The target was a DUF768 domain-containing protein from an unclassified Mesorhizobium.

Target sequence: MTLREKVFENLQHAKENGDFEPGGFLHGETVEQLADDMVAYAADVEDEDPKDLIPHIQAWLDQEGIQIK

Starting nanobody, numbered sequentially along the chain: QVQLVESGGGLVQAGGSLRLSCAASGSTFPLNLMGWYRQAPGKQRDFLAVIRWGGSTNYADSVKGRFTISRDNAKNTAYLQMNSLKVEDTAVYYCAAVQYFRDYRHYWGQGTQVTVSS

Backbone model:
């Protein structure tokens, strides 16, 4: 499983646990903050820049119907 | 295995202040998010505040301006400063944390009672 695949698996789990809903941990984040949260340690280990994931994370949010800042 | 232990709860008069602490142990990696929830008897658990590893925060409208969350990453500890306490703030206060590194994990403390008397 690639690092990028793991990040999106974690995003799916966060959705399933209600983290994006009002009162959830990720409610009120910008897509930039979300990218940082999901890849901070992975980027350090895998040399991946969180900004490269932002368009992909935004596309996933749009696909799932998730509204954030 | 990560354990969260809350402290600082107790009895306080309305208008008073309390500071809660949440010490995390057993993690070799920083916890991405740490936060506070509360639950009064017969009610659902309510979100209060979250602080991210980088220091940015978000608050529930009901506590904005009265409660402040902070964290000390070196101690792996989060704090909740509660000012201008009201009787309706009476609840069990739970620390929570989320780790997104490699595996998605939620952690919860056992809770600390806060009782605000008039």
């Amino acid at each position: 499983m690639t690092l990028r695949e793991k990040v999106f698996e974690n995003l799916q789990h966060a959705k399933e646990n209600g983290d994006f809903e009002p009162g959830g941990f990720l409610h009120g984040e910008t897509v930039e903050q979300l990218a940082d949260d999901m890849v901070a340690y992975a980027a350090d280990v895998e040399d991946e820049d969180p900004k490269d994931l932002i368009p992909h994370i935004q596309a996933w949010l749009d696909q799932e119907g998730i509204q954030i800042k | 295995q990560v354990q969260l232990v809350e402290s600082g709860g107790g009895l306080v008069q309305a208008g008073g202040s309390l500071r809660l602490s949440c010490a995390a142990s057993g993690s070799t990696f920083p916890l991405n998010l740490m936060g506070w929830y509360r639950q009064a008897p017969g009610k659902q658990r309510d979100f209060l505040a979250v602080i991210r590893w980088g220091g940015s925060t978000n608050y529930a409208d009901s506590v904005k301006g009265r409660f402040t969350i902070s964290r000390d990453n070196a101690k792996n500890t989060a704090y909740l400063q509660m000012n201008s306490l009201k009787v309706e703030d009476t609840a069990v206060y739970y620390c929570a944390a989320v780790q997104y590194f490699r595996d998605y994990r939620h952690y919860w403390g056992q809770g600390t009672q806060v009782t605000v008397s008039s």

All structures and binding changes described here were computed, not measured.

The first candidate carried F101Q in the binder's CDR3, and predicted binding stayed level. Neither the aromatic ring nor the polar amide yielded a reliable model of the complex, so there were no contacts to compare. The starting design remained the current lead.

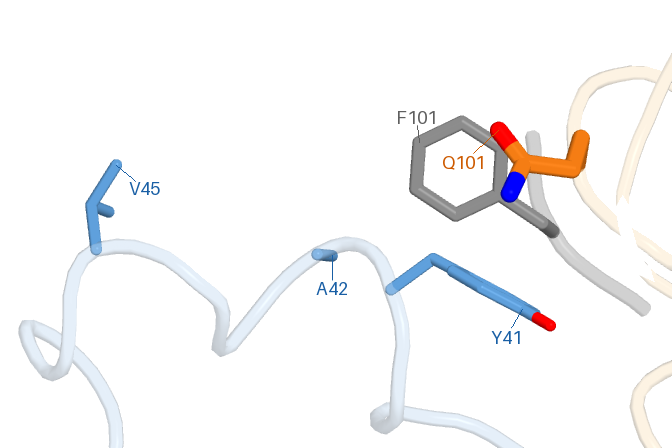
F101Q near target Y41, A42 and V45, with the old side chain gray, the new one orange and target residues blue. Only one of the repeated predictions is pictured each time, with dashes for its possible hydrogen bonds; the text counts only contacts that most of the models share.

Y100R, also in CDR3, was predicted to make the binder stick less tightly. It exchanged an aromatic ring for a flexible, positively charged side chain, but the binder's placement was still too uncertain to explain the loss. Y100 stayed.

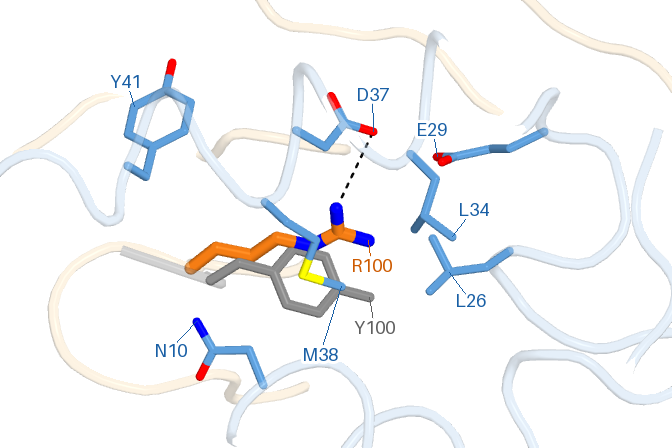
Y100R beside target N10, L26, D37 and M38.

For R52N+H106Q, the computed verdict was improved binding. A credible complex now emerged: binder N52 in CDR2 hydrogen-bonded to target D37, while binder Q106 in CDR3 hydrogen-bonded to target D19 and rested against target F25. Amides can donate hydrogen bonds to such acidic residues, although neither substitution could be credited separately. This candidate became the current lead.

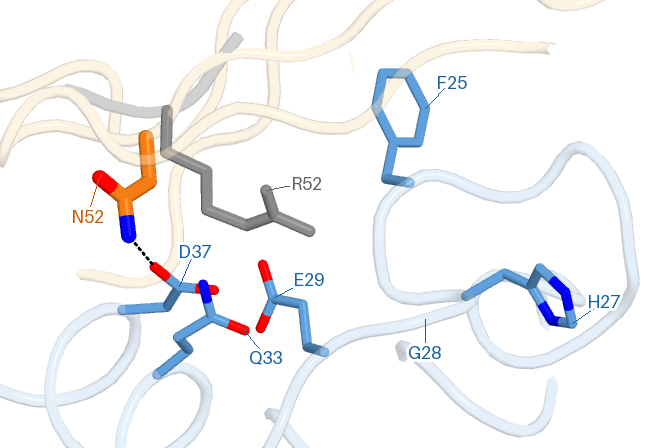
R52N with target F25, E29, Q33 and D37.

V50G+S56R in CDR2 made for a worse binder in the model. Glycine gave up valine's faint contact with target F25. Arginine lay against target Q33 and formed a salt bridge with target D36, but serine's hydrogen bond to Q33 vanished, as did the bond from binder Q106 to target D19. The new charge pair apparently did not cover these losses, and both substitutions were discarded.

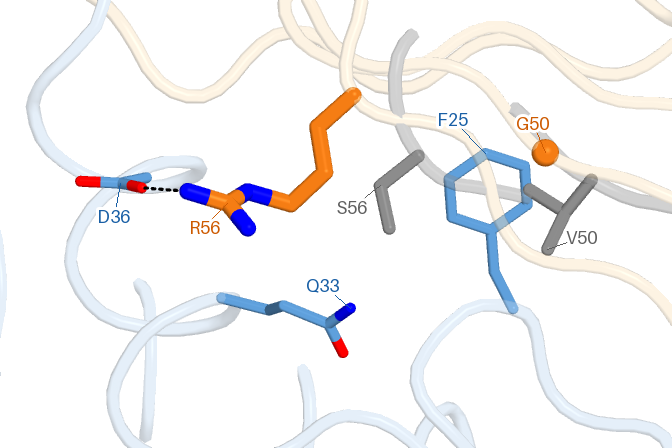
V50G+S56R with target F25, Q33 and D36.

Judged against the current lead, the F101G candidate's predicted hold was neither firmer nor looser. Phenylalanine had leaned on target Y41 and bonded to it through the backbone, whereas glycine only grazed target N10. This suggested that phenylalanine was contributing little here, though the lead kept it.

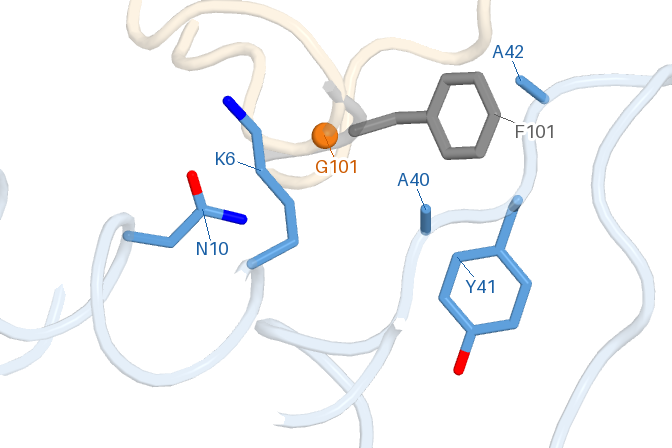
F101G near target N10, Y41 and A42.

With P30Y in CDR1, modelled binding held steady. Proline had no consistent partner in that model, while tyrosine met the ring of target Y41 and hydrogen-bonded to target D44. The added contacts brought no clear benefit, and P30 was retained.

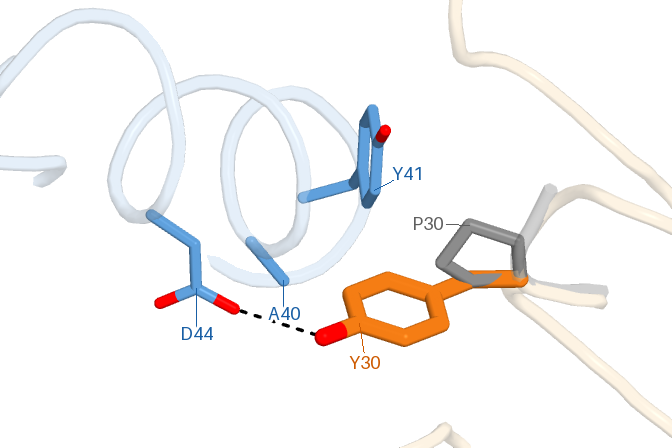
P30Y beside target A40, Y41 and D44.

L33I in CDR1 was expected to make the binder stick more tightly. Leucine had touched target F25, L26 and D37, and isoleucine kept only the hydrophobic F25 and L26. Meanwhile, binder V50 settled against target F25, and the backbone of binder R102 gained a hydrogen bond to target N10. Isoleucine branches closer to the backbone, which may have let its neighbors sit better. L33I joined the current lead.

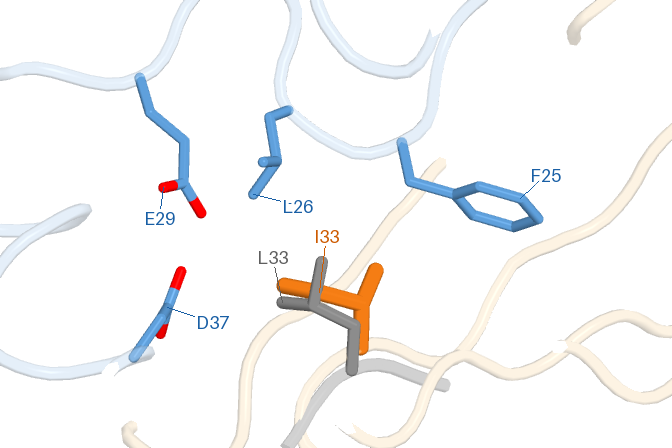
L33I with target F25, L26, E29 and D37.

The predicted verdict on F101Y was stronger binding. In the current lead, phenylalanine lay against target Y41 and A42. Tyrosine instead met target V39 and A42 and hydrogen-bonded to target E46. Since glycine had matched phenylalanine earlier, the gain plausibly came from the hydroxyl giving the ring a polar anchor. F101Y was carried forward.

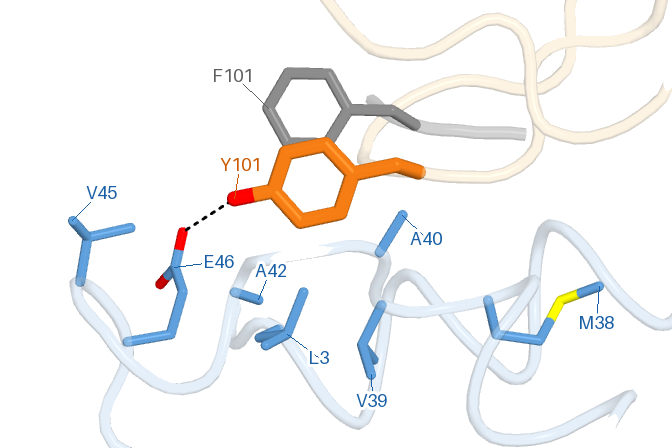
F101Y among target V39, A42, V45 and E46.

Y100F made for a poorer binder in the calculations. The ring kept its contacts with target L26 and M38 and added D37, and the backbone still bonded to target N10. Without the hydroxyl, however, the bond to target D19 was gone. Binder Q106 picked up D19, but binder Y101 lost target A42 and binder R102 lost its backbone bond to N10. The hydroxyl seemed to help position the loop, and Y100 was kept.

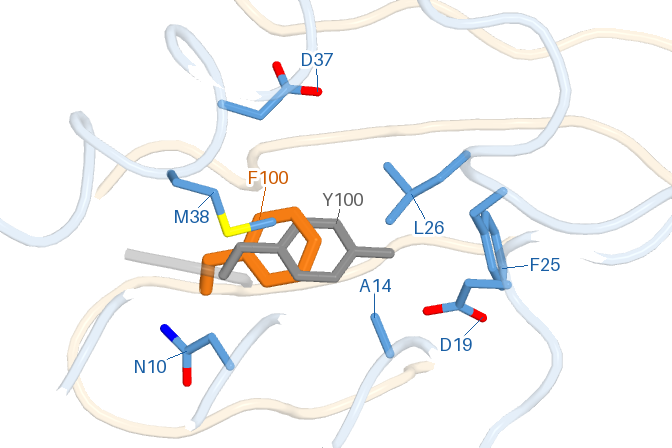
Y100F with target N10, D19, L26, D37 and M38.

Compared with the current lead, the V98I candidate's modelled grip was far looser. Both side chains at this CDR3 position touched target F25, so the contacts did not explain the drop. The extra carbon may have crowded a snug spot. V98 stayed.

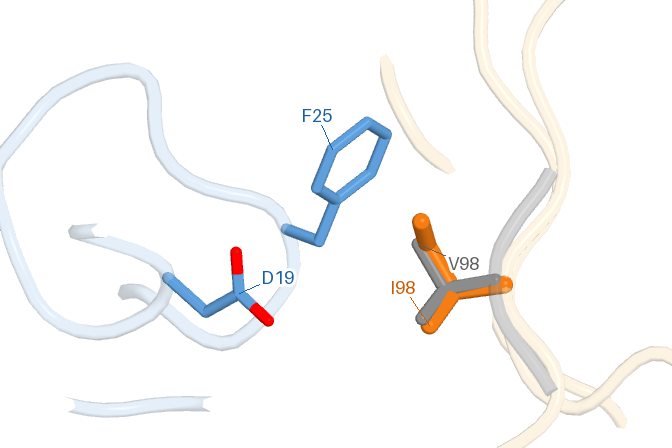
V98I near target D19 and F25.

Given I33T, predicted binding fell. Threonine still reached target F25 but not L26, and framework residue W108 of the binder also lost F25. Binder N52 gained a hydrogen bond to target E29. Threonine branches like isoleucine but is smaller and polar, probably a poorer match for this oily patch, so the lead kept I33.

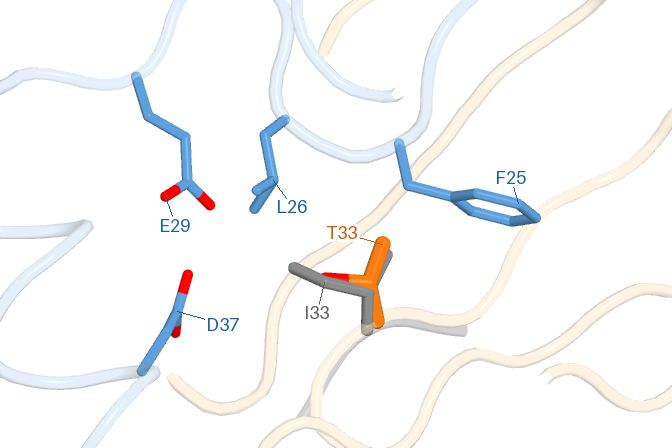
I33T beside target F25, L26 and E29.

W53L in CDR2 left the binder sticking about as before in the model. Tryptophan had no lasting target contact, whereas leucine touched target A40. Binder Y101 also pressed closer to target E46, but binder P30 lost the contact it had by then made with target Y41. These shifts appeared to cancel, and the substitution was not adopted.

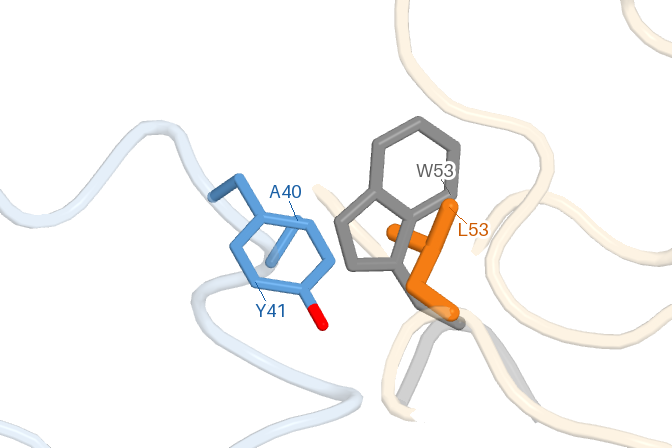
W53L near target A40 and Y41.

For Y104S in CDR3, the computed verdict was much weaker binding. Tyrosine had stretched across target N10, H13, A14, N17 and D19, hydrogen-bonding to D19 and, through its backbone, to N10. Serine managed only a bond to N10 and contact with H13.

Binder Y100 moved against target N10 and A14, and binder Y101 bonded to target D44. However, binder N58 lost its bond to the backbone of target H27, binder R102 its bond to N10, and binder W108 its contact with target F25. Removing the ring seemed to unsettle the whole interface, and Y104 remained.

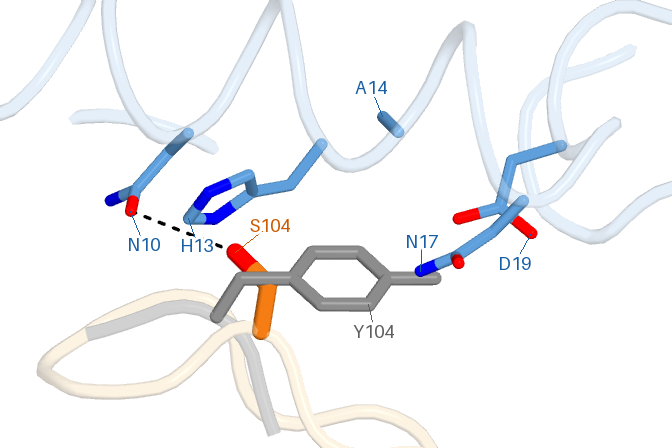
Y104S with target N10, H13, A14, N17 and D19.

Y104L made for a far worse predicted binder. Tyrosine's broad contacts gave way to a complex that could not be modelled reliably. As neither a small hydroxyl-bearing residue nor a hydrophobic one sufficed, the site likely needed tyrosine's flat ring, its reach to target D19, or both. The current lead was unchanged.

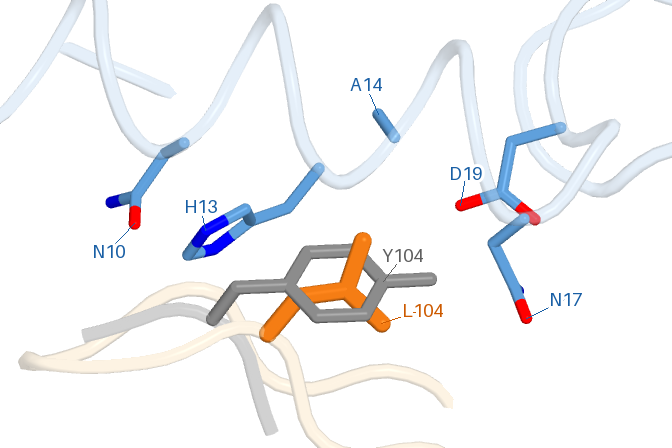
Y104L with target N10, H13, A14, N17 and D19.

Against the current lead, the I33A candidate's expected hold was much looser. Alanine kept target F25 but lost L26, and the links from binder N58, R102 and W108 to target H27, N10 and F25, respectively, disappeared. Threonine had cost less and leucine had also trailed isoleucine, suggesting that both bulk and shape mattered. I33 stayed.

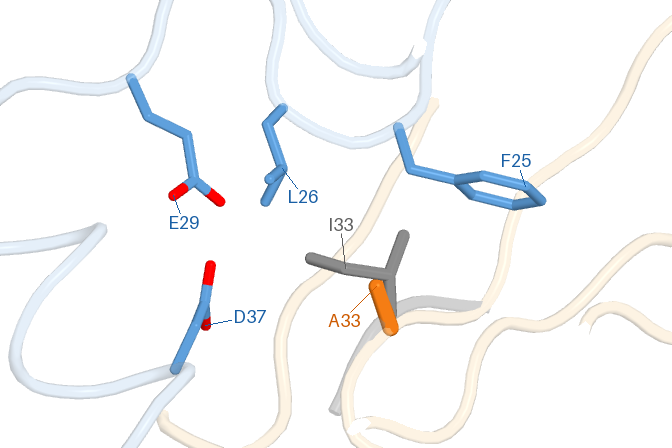
I33A beside target F25, L26 and D37.

With V98I+Y100F, computed binding dropped. Binder I98 now touched target L26 as well as F25, while binder F100 spread onto target N10 and D37 but lacked the bond to D19. Binder Y104 no longer lay against D19, and binder N58 and R102 lost their bonds to target H27 and N10. The penalty was smaller than for V98I alone, perhaps because the missing hydroxyl left isoleucine more room. The pair was set aside.

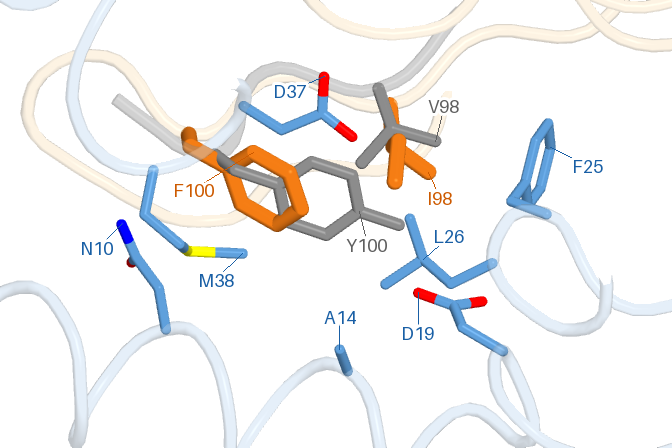
V98I+Y100F with target N10, D19, F25, L26 and M38.

Y100F+R102D was predicted to make the binder cling less tightly. Binder F100 again lacked the bond to target D19, which binder Q106 took up. Arginine had formed a salt bridge with target E46 and a backbone bond to N10, whereas aspartate only brushed target K6 and N10. Binder N58 also lost target H27. An acid cannot replace arginine as a partner for glutamate, but Y100F alone had already fared worse, so the cost of R102D was unclear. Neither was kept.

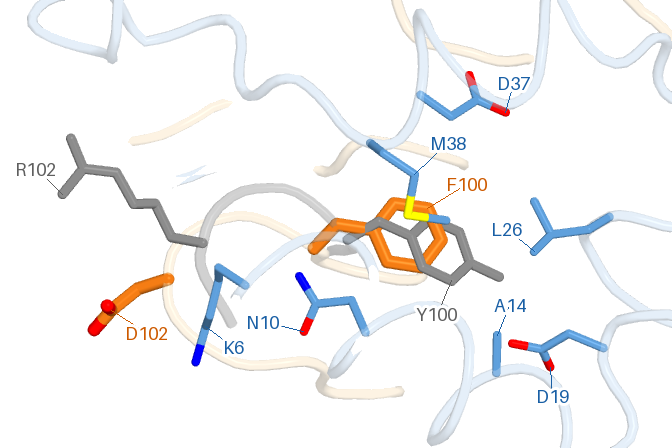
Y100F+R102D with target K6, N10, D19 and M38.

The best design overall carried L33I+R52N+F101Y+H106Q. It was predicted to bind far better than the starting nanobody, with moderate confidence in the modelled interface.

Final sequence: QVQLVESGGGLVQAGGSLRLSCAASGSTFPLNIMGWYRQAPGKQRDFLAVINWGGSTNYADSVKGRFTISRDNAKNTAYLQMNSLKVEDTAVYYCAAVQYYRDYRQYWGQGTQVTVSS

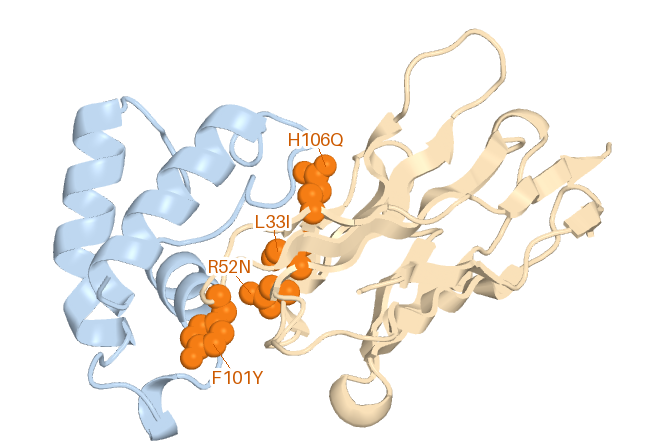
The whole final complex, with the target pale blue, the binder pale orange and side chains that differ from the start as orange spheres.

For this target, the predictions favored a close hydrophobic fit around its F25. Binder I33, Y37, V50, A96, V98, Q106 and W108 all met that ring, with I33 also reaching target L26. Isoleucine was preferred at binder position 33 and valine at 98.

They also favored tyrosines in CDR3, each pairing surface contact with a hydrogen bond to an acidic residue. Binder Y100 lay on target L26 and M38 and bonded to D19, binder Y104 covered the target helix from N10 to N17 and also bonded to D19, and binder Y101 reached target E46. The CDR3 backbone held target N10, and binder R102 paired with E46. In CDR2, the small polar N52, S56 and N58 bonded to target D37, Q33 and the H27 backbone, though their individual worth was not isolated.

The predictions argued against shrinking binder position 33, enlarging 98, or replacing the tyrosines at 100 and 104. The substitutions tried at binder positions 30 and 53 made little difference, and new contacts did not by themselves improve predicted binding.